A binder for this CheW-like domain-containing protein faces an uneven surface. Nonpolar side chains from strands, loops and a helix lie among charged residues and exposed backbone groups, and covering the former risks stripping the latter of water without giving them new partners.

Target sequence: MELENITELLCIRGRNRNYAFEFSNIIEICPEMKISRIPCLPKYFTGVCNYKGMIVPVIHTGDMAEQSSDRNVIIICQYRNYQLGIEHWGAPYILSAEDSREIQRPENEPSVEIWTEKTILQAGDELYTVIDLEKTIRNLARYFQTEYLLLKN

Starting minibinder, 83 residues: LKKVVRVFESASEDEKKEITSLLAKAFNEGSPNLTREAMSYVTKVLKKVDPTITQAEILAFIILMYSPNVLENEKKKKKKLLN

Folding the sequences together gives this model.
């Protein structure tokens, strides 16, 4: 999987690793957006938000460092017709792809089942997991299909 | 979550079909008006079957219906490529 003409990435810092998203998939960074929290959802789901009149599911990395009083944001992403919100506690920042290089993923690094990586970038002493949103959306769809069938019975 | 799935499955086949259609259309078009219409109809049908259904349970149901909407988009993408 290759980065398609990407020069800048939006980054968030987790407890154990950094995550990066292609700007082509980001439509807005919304500070302090209200999340309608839903109990008993599958792992990594927080709830939903109302983004411009549409119901957008909100997920988190499972690796959020702090649930502090710091400002939270929801990063609204889109692929095709689907929108997805990413809840993050902290300020997102920009990484220039020209300041980074691709590296081989360390074999012992745990993967988050929902979050599908595209590649790993190194910038200085920091590693960034670049997320493949298309595959992530497909995995979420499969996960919810399975959950629905289990709950139906 | 199990409660809301059972409530939905207890609705008539026509009602289940309409709910699925409205949600797919709202998602595929990304329209606030269609989303409001779908929410209104889903709420009406589910509360008719079980008046104790909460808003949180309705929203949870909509999240569970996420996969059908994504799969419908994949079908349209595949058909478009074949044309």
């Amino acid at each position: 999987m290759e980065l398609e003409n990407i020069t800048e990435l939006l980054c968030i810092r987790g407890r154990n690793r950094n995550y990066a998203f292609e700007f082509s998939n980001i439509i807005e960074i919304c500070p302090e957006m209200k999340i309608s929290r839903i109990p008993c959802l599958p792992k990594y789901f927080t709830g939903v938000c109302n983004y411009k009149g549409m119901i957008v599911p909100v997920i988190h990395t499972g690796d959020m460092a702090e649930q502090s009083s710091d400002r939270n944001v929801i990063i609204i992403c889109q692929y095709r017709n689907y929108q997805l919100g990413i809840e993050h506690w902290g300020a997102p920042y920009i990484l220039s792809a020209e300041d980074s290089r691709e590296i081989q993923r360390p074999e012992n690094e745990p993967s988050v089942e929902i979050w599908t990586e595209k590649t790993i970038l190194q910038a200085g002493d920091e590693l960034y997991t670049v997320i493949d949103l298309e595959k992530t959306i497909r995995n979420l769809a499969r996960y919810f299909q399975t959950e629905y069938l289990l709950l139906k019975n | 979550l199990k409660k809301v799935v059972r409530v939905f499955e207890s609705a008539s086949e026509d009602e289940k079909k309409e709910i699925t259609s409205l949600l797919a259309k709202a998602f595929n078009e990304g329209s606030p008006n269609l989303t409001r219409e779908a929410m209104s109809y889903v709420t009406k049908v589910l509360k008719k079957v079980d008046p104790t259904i909460t808003q949180a349970e309705i929203l949870a149901f909509i999240i569970l219906m996420y996969s059908p909407n994504v799969l419908e988009n994949e079908k349209k993408k595949k058909k478009k490529l074949l044309n």

All structures and binding outcomes here are a model's predictions, computed rather than measured. Each step makes replacements in the binder and is compared with the best design so far.

## Step 1: A60E and K77Y

Both positions lie in binder helix 4, where Ala60 grazes target Ile38 and Leu41 and Lys77 has no lasting partner. The variant ranks lower and is set aside. It cannot be placed reliably on the target, so a penalty for putting charge beside nonpolar residues is only a conjecture.

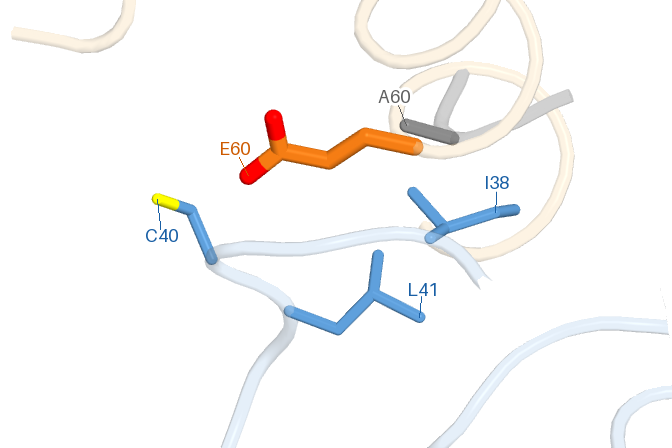
A60E, with the old side chain in gray, the new one in orange, and target Ile38, Cys40 and Leu41 in blue. Throughout, dashed lines are the polar contacts of just the one model drawn; the text goes by what most predictions agree on, which may be fewer bonds.

## Step 2: S67F and N73Y

In the same helix, Ser67 rests against target Ala141 and Gln145, while Asn73 makes no regular contact. The pair is expected to help and is kept. Phe67 reaches target Phe45, Pro57, Leu84, Leu140, Ala141 and Phe144, and Tyr73 hydrogen-bonds to target Asn81. Filling a hydrophobic pocket is the likeliest benefit, although neither replacement is tested alone.

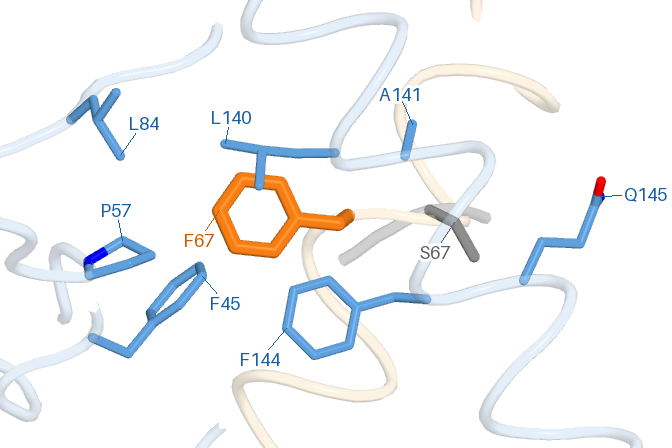
S67F among target Phe45, Pro57, Leu84, Leu140, Ala141 and Phe144.

## Step 3: I62Y

Ile62, also in helix 4, only brushes target Ile55. This single replacement is far superior by the score and is carried forward. Tyr62 lies against Ile55 and hydrogen-bonds to its backbone. Tyrosine probably suits this strand because it can cover a nonpolar side chain and satisfy a polar backbone group at once.

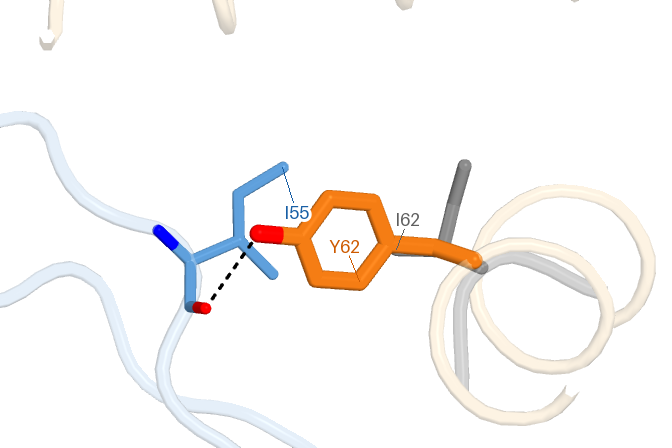
I62Y beside target Ile55.

## Step 4: G30M, I63V and K77E

Gly30, in a binder loop, skims target Met54. In helix 4, Ile63 touches target Leu41, Val48, Pro57 and Phe144, and Lys77 sits near target Arg80. The combination ranks higher and is retained. Met30 meets target Asn81 and Gln83, Val63 keeps Leu41 and Phe144, and Glu77 has no fixed partner. Added loop packing and relief of repulsion between positive charges may both contribute.

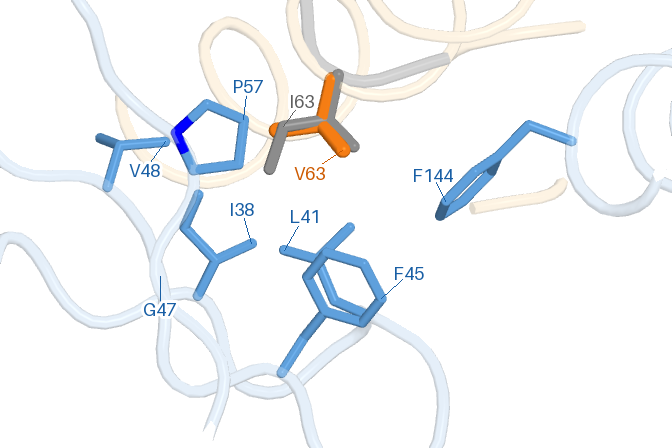
I63V with target Leu41, Val48, Pro57 and Phe144.

## Step 5: P32K and Y73N

Pro32 in binder helix 3 covers target Gly53 and Met54, and Tyr73 now leans on target Asn81. The ranking is essentially unchanged, so neither replacement is kept. Lys32 holds only Gly53, while Asn73 hydrogen-bonds to target Tyr82. Small gains and losses may cancel.

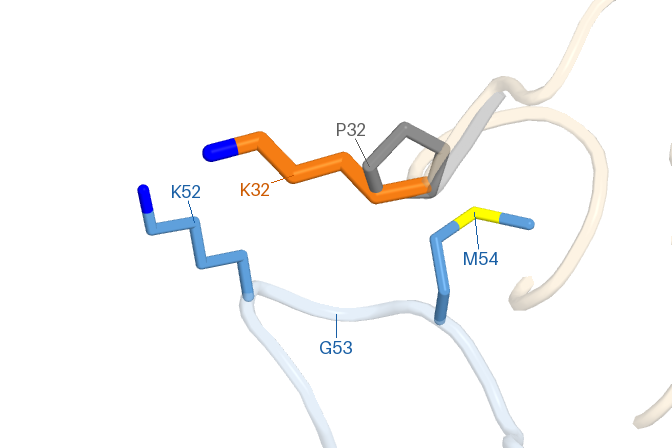
P32K near target Lys52, Gly53 and Met54.

## Step 6: P32I, A60V and Y73H

Binder Pro32 and Tyr73 begin with the same partners, and Ala60 lightly touches target Ile38, Cys40 and Leu41. These replacements are expected to hurt greatly and are dropped. Ile32 preserves proline's contacts, Val60 meets Leu41, and His73 merely grazes target Tyr82. Crowding at position 60 is possible, but the contacts do not explain so large a loss.

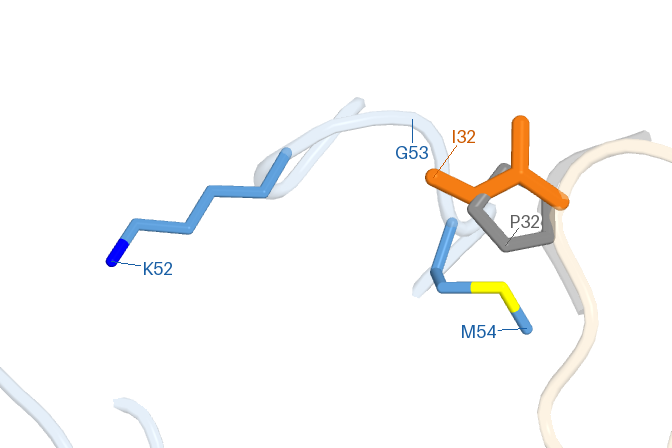
P32I near target Lys52, Gly53 and Met54.

## Step 7: L1R, A56L and L59I

The binder's terminal Leu1 touches target Cys40 and Leu151. In helix 4, Ala56 skirts target Arg37 and Ile38, and Leu59 spans target Ile38, Val48 and Ile55. The variant is inferior by the score and is discarded. Arg1 finds no stable partner, Leu56 remains peripheral, and Ile59 loses Ile55. Reduced nonpolar packing at two sites is a plausible cause.

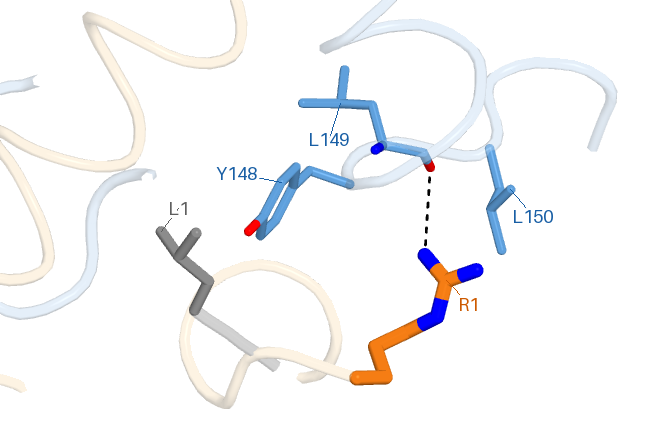
L1R, with the old binder laid onto the new pose, near target Tyr148, Leu149 and Leu150.

## Step 8: L59A, Y66V and N69H

Along helix 4 from Leu59 and its nonpolar patch, Tyr66 contacts target Pro57 and Tyr82 and hydrogen-bonds to the backbone of target Gln83. Binder Asn69 hydrogen-bonds to Tyr82. This set ranks far lower and is not kept. Ala59 retains only target Ile38, Val66 scarcely reaches Tyr82, and His69 disengages. Lost packing and lost hydrogen bonds probably share the blame.

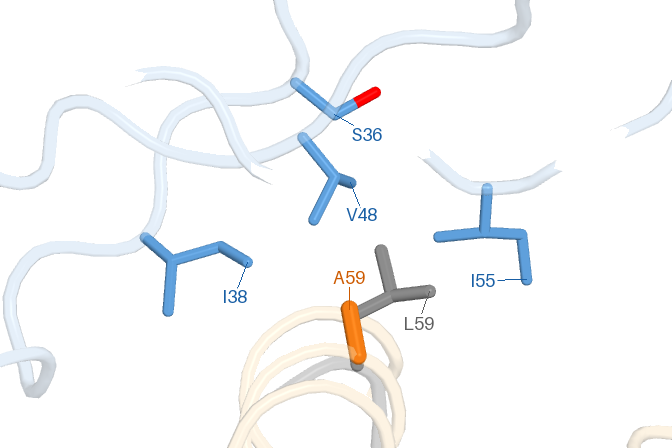
L59A with target Ser36, Ile38, Val48 and Ile55.

## Step 9: L59W, F67V and N69V

Binder Leu59 and Asn69 start from those same contacts, and Phe67 occupies the pocket beside target Phe45 and Phe144. The result is far inferior by the score, and the best design so far stands. Trp59 keeps leucine's partners, but Val67 reaches only target Tyr82 and Ala141, and Val69 loses the bonds to Tyr82. The emptied pocket and missing polar links are the likely costs.

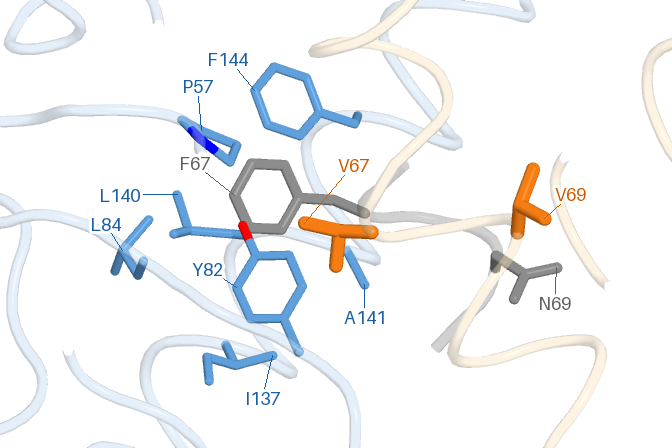
F67V and N69V with target Pro57, Tyr82, Leu84, Ala141 and Phe144.

## Step 10: V5I and P68L

Val5 in binder helix 1 touches target Tyr148, Leu151 and Lys152, and Pro68 in helix 4 touches target Phe144 and Gln145. The variant ranks about level and is not adopted. Ile5 has the same partners, while Leu68 trades Phe144 for Tyr148, apparently an even exchange of aromatic neighbors.

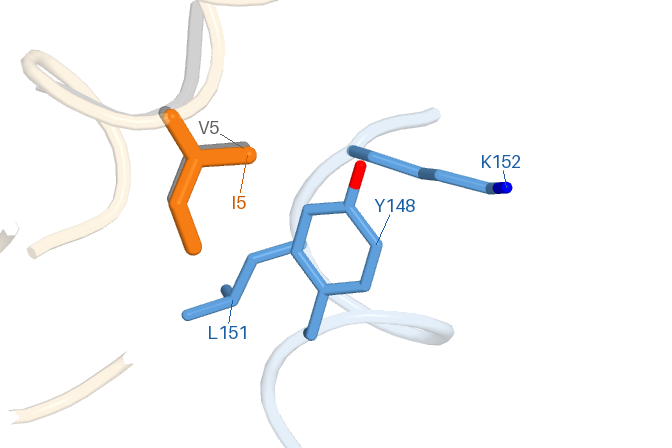
V5I against target Tyr148, Leu151 and Lys152.

## Step 11: E9R, F27L and L59F

Glu9 in helix 1 hydrogen-bonds to target Tyr148 and touches target Lys152. Phe27 in helix 2 grazes target Asn81 and Tyr82, and Leu59 sits on its usual patch. Together the replacements are expected to hurt, and they are dropped. Arg9 bonds instead to the backbone of target Leu150 and Leu151, Leu27 stays marginal, and Phe59 adds target Ser36. Binder Leu1 and Lys2 lose their contacts, suggesting that a disturbed terminus outweighs any gain.

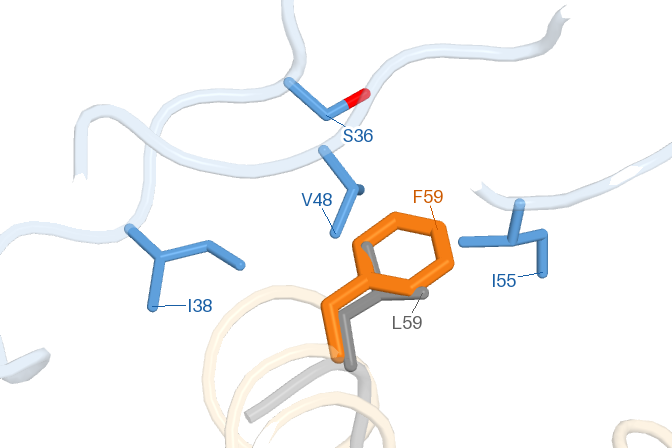
L59F with target Ser36, Ile38, Val48 and Ile55.

## Step 12: P68L

Binder Pro68, against target Phe144 and Gln145, is now replaced alone. The predicted effect is neutral, and proline stays. Leu68 again meets target Gln145 and Tyr148. Comparison with step 10 suggests that V5I also matters little.

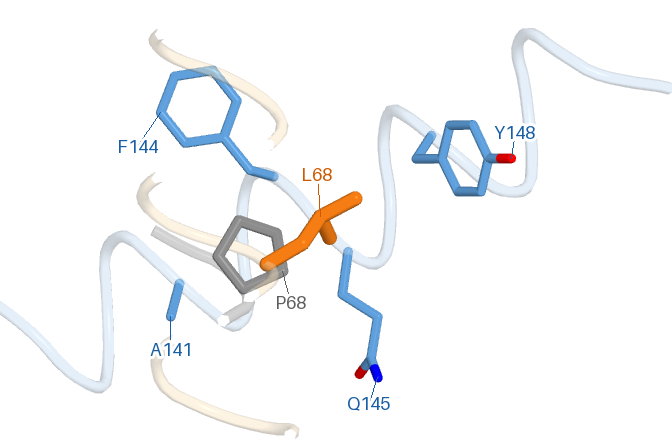
P68L with target Ala141, Phe144, Gln145 and Tyr148.

## Step 13: S31D

Ser31, in a binder loop, makes glancing contact with target Met54. The variant is comparable by the score, and serine is retained. Asp31 is equally peripheral, so its charge probably remains in water.

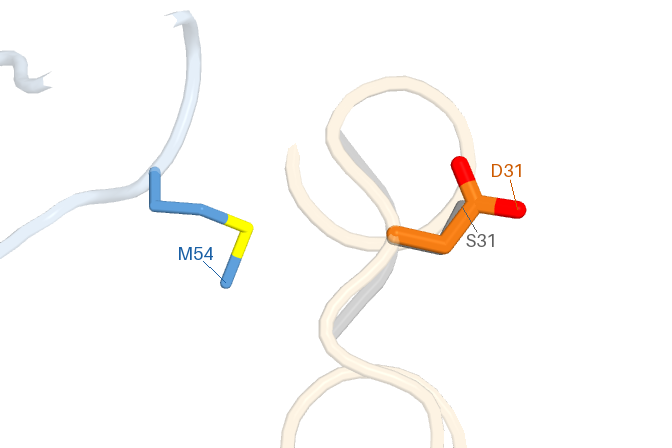
S31D beside target Met54.

## Step 14: L1M and Y73N

Binder Leu1 lies against target Cys40 and Leu151, and binder Tyr73 against target Asn81. The pair ranks higher and becomes the best design so far. Met1 keeps leucine's partners and adds target Pro42 and Glu147, while Asn73 hydrogen-bonds to target Tyr82. Since Y73N brings no net gain in step 5, methionine's flexible reach is an attractive explanation, though P32K could mask a benefit there.

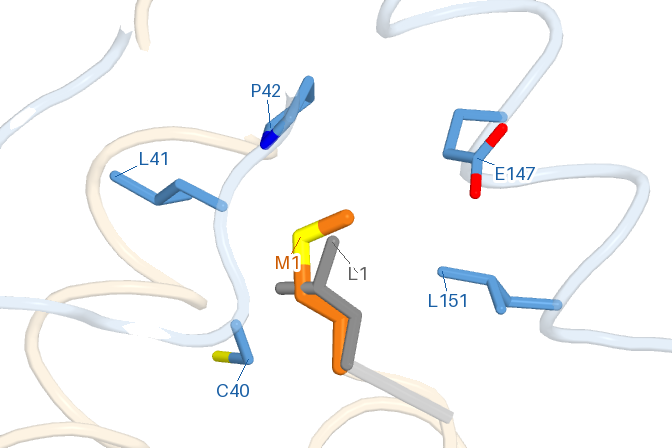
L1M among target Cys40, Leu41, Pro42, Glu147 and Leu151.

## Step 15: T35D, M39G and E74D

In binder helix 3, Thr35 rests on target Ile55 and Met39 brushes it. Glu74 in helix 4 lies along target Arg138 and forms a salt bridge with it. The variant ranks lower and is set aside. Asp35 shifts to target Met54, Gly39 loses contact, and Asp74 keeps the bridge without the packing. Uncovering Ile55 may be costly, and glycine may also loosen the helix.

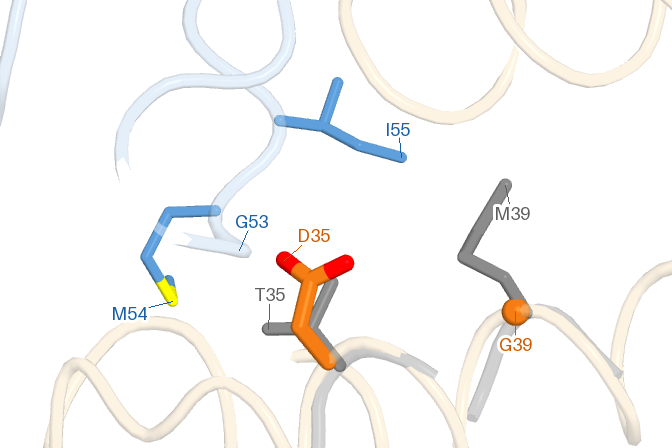
T35D and M39G near target Gly53, Met54 and Ile55.

## Step 16: P68Y

Binder Pro68 still contacts target Phe144 and Gln145. Tyrosine is expected to make little difference and is not adopted. Tyr68 touches only Gln145, so the larger ring seems to find no additional surface to cover.

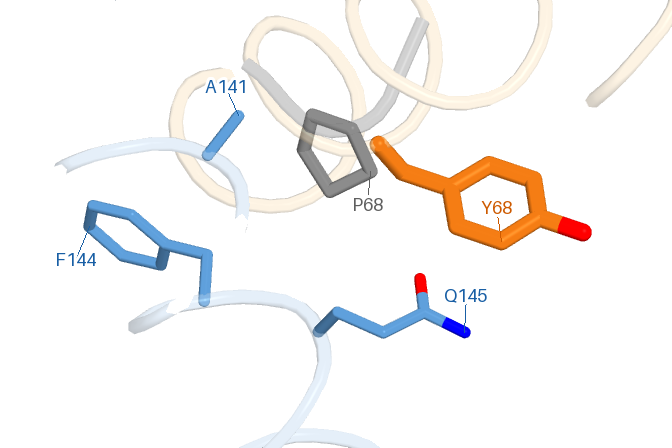
P68Y with target Ala141, Phe144 and Gln145.

## What the target asks of a binder

The best design overall comes from step 14 and ranks far higher than the start. It carries L1M, G30M, I62Y, I63V, S67F and K77E, with position 73 returned to asparagine.

Final sequence: MKKVVRVFESASEDEKKEITSLLAKAFNEMSPNLTREAMSYVTKVLKKVDPTITQAEILAFYVLMYFPNVLENEKKEKKKLLN

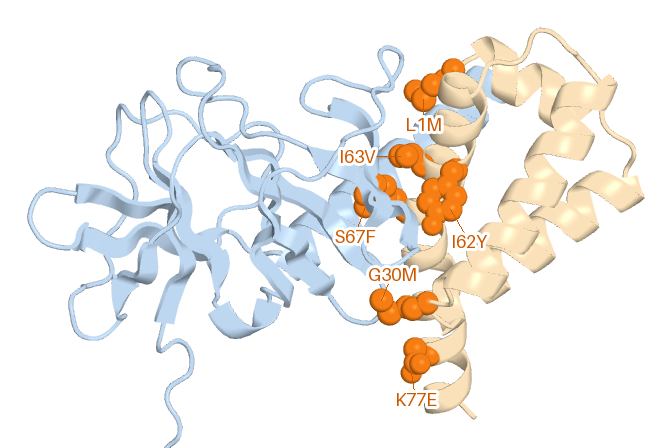
The final complex, with the target pale blue, the binder pale orange, and side chains that differ from the start as orange spheres.

The predictions favor an interface built on binder helix 4. The clearest evidence is for tyrosine at 62, which combines packing and a backbone hydrogen bond at target Ile55. Grouped replacements also support a large aromatic residue at 67 for the pocket beside target Phe45 and Phe144, leucine at 59, and Tyr66 and Asn69 for hydrogen bonding around target Tyr82 and Gln83.

At the margins, the favored design has flexible methionines at binder positions 1 and 30, threonine at 35 against target Ile55, glutamate at 74 facing target Arg138, and no positive charge at 77. Binder positions 5, 31 and 68 tolerate the alternatives tried.

The predictions disfavor combinations that shrink the central side chains at binder positions 59, 66 and 67, remove Asn69, enlarge Ala60, or place charge at 1 or 35. Because these replacements always occur with others, their individual costs remain uncertain.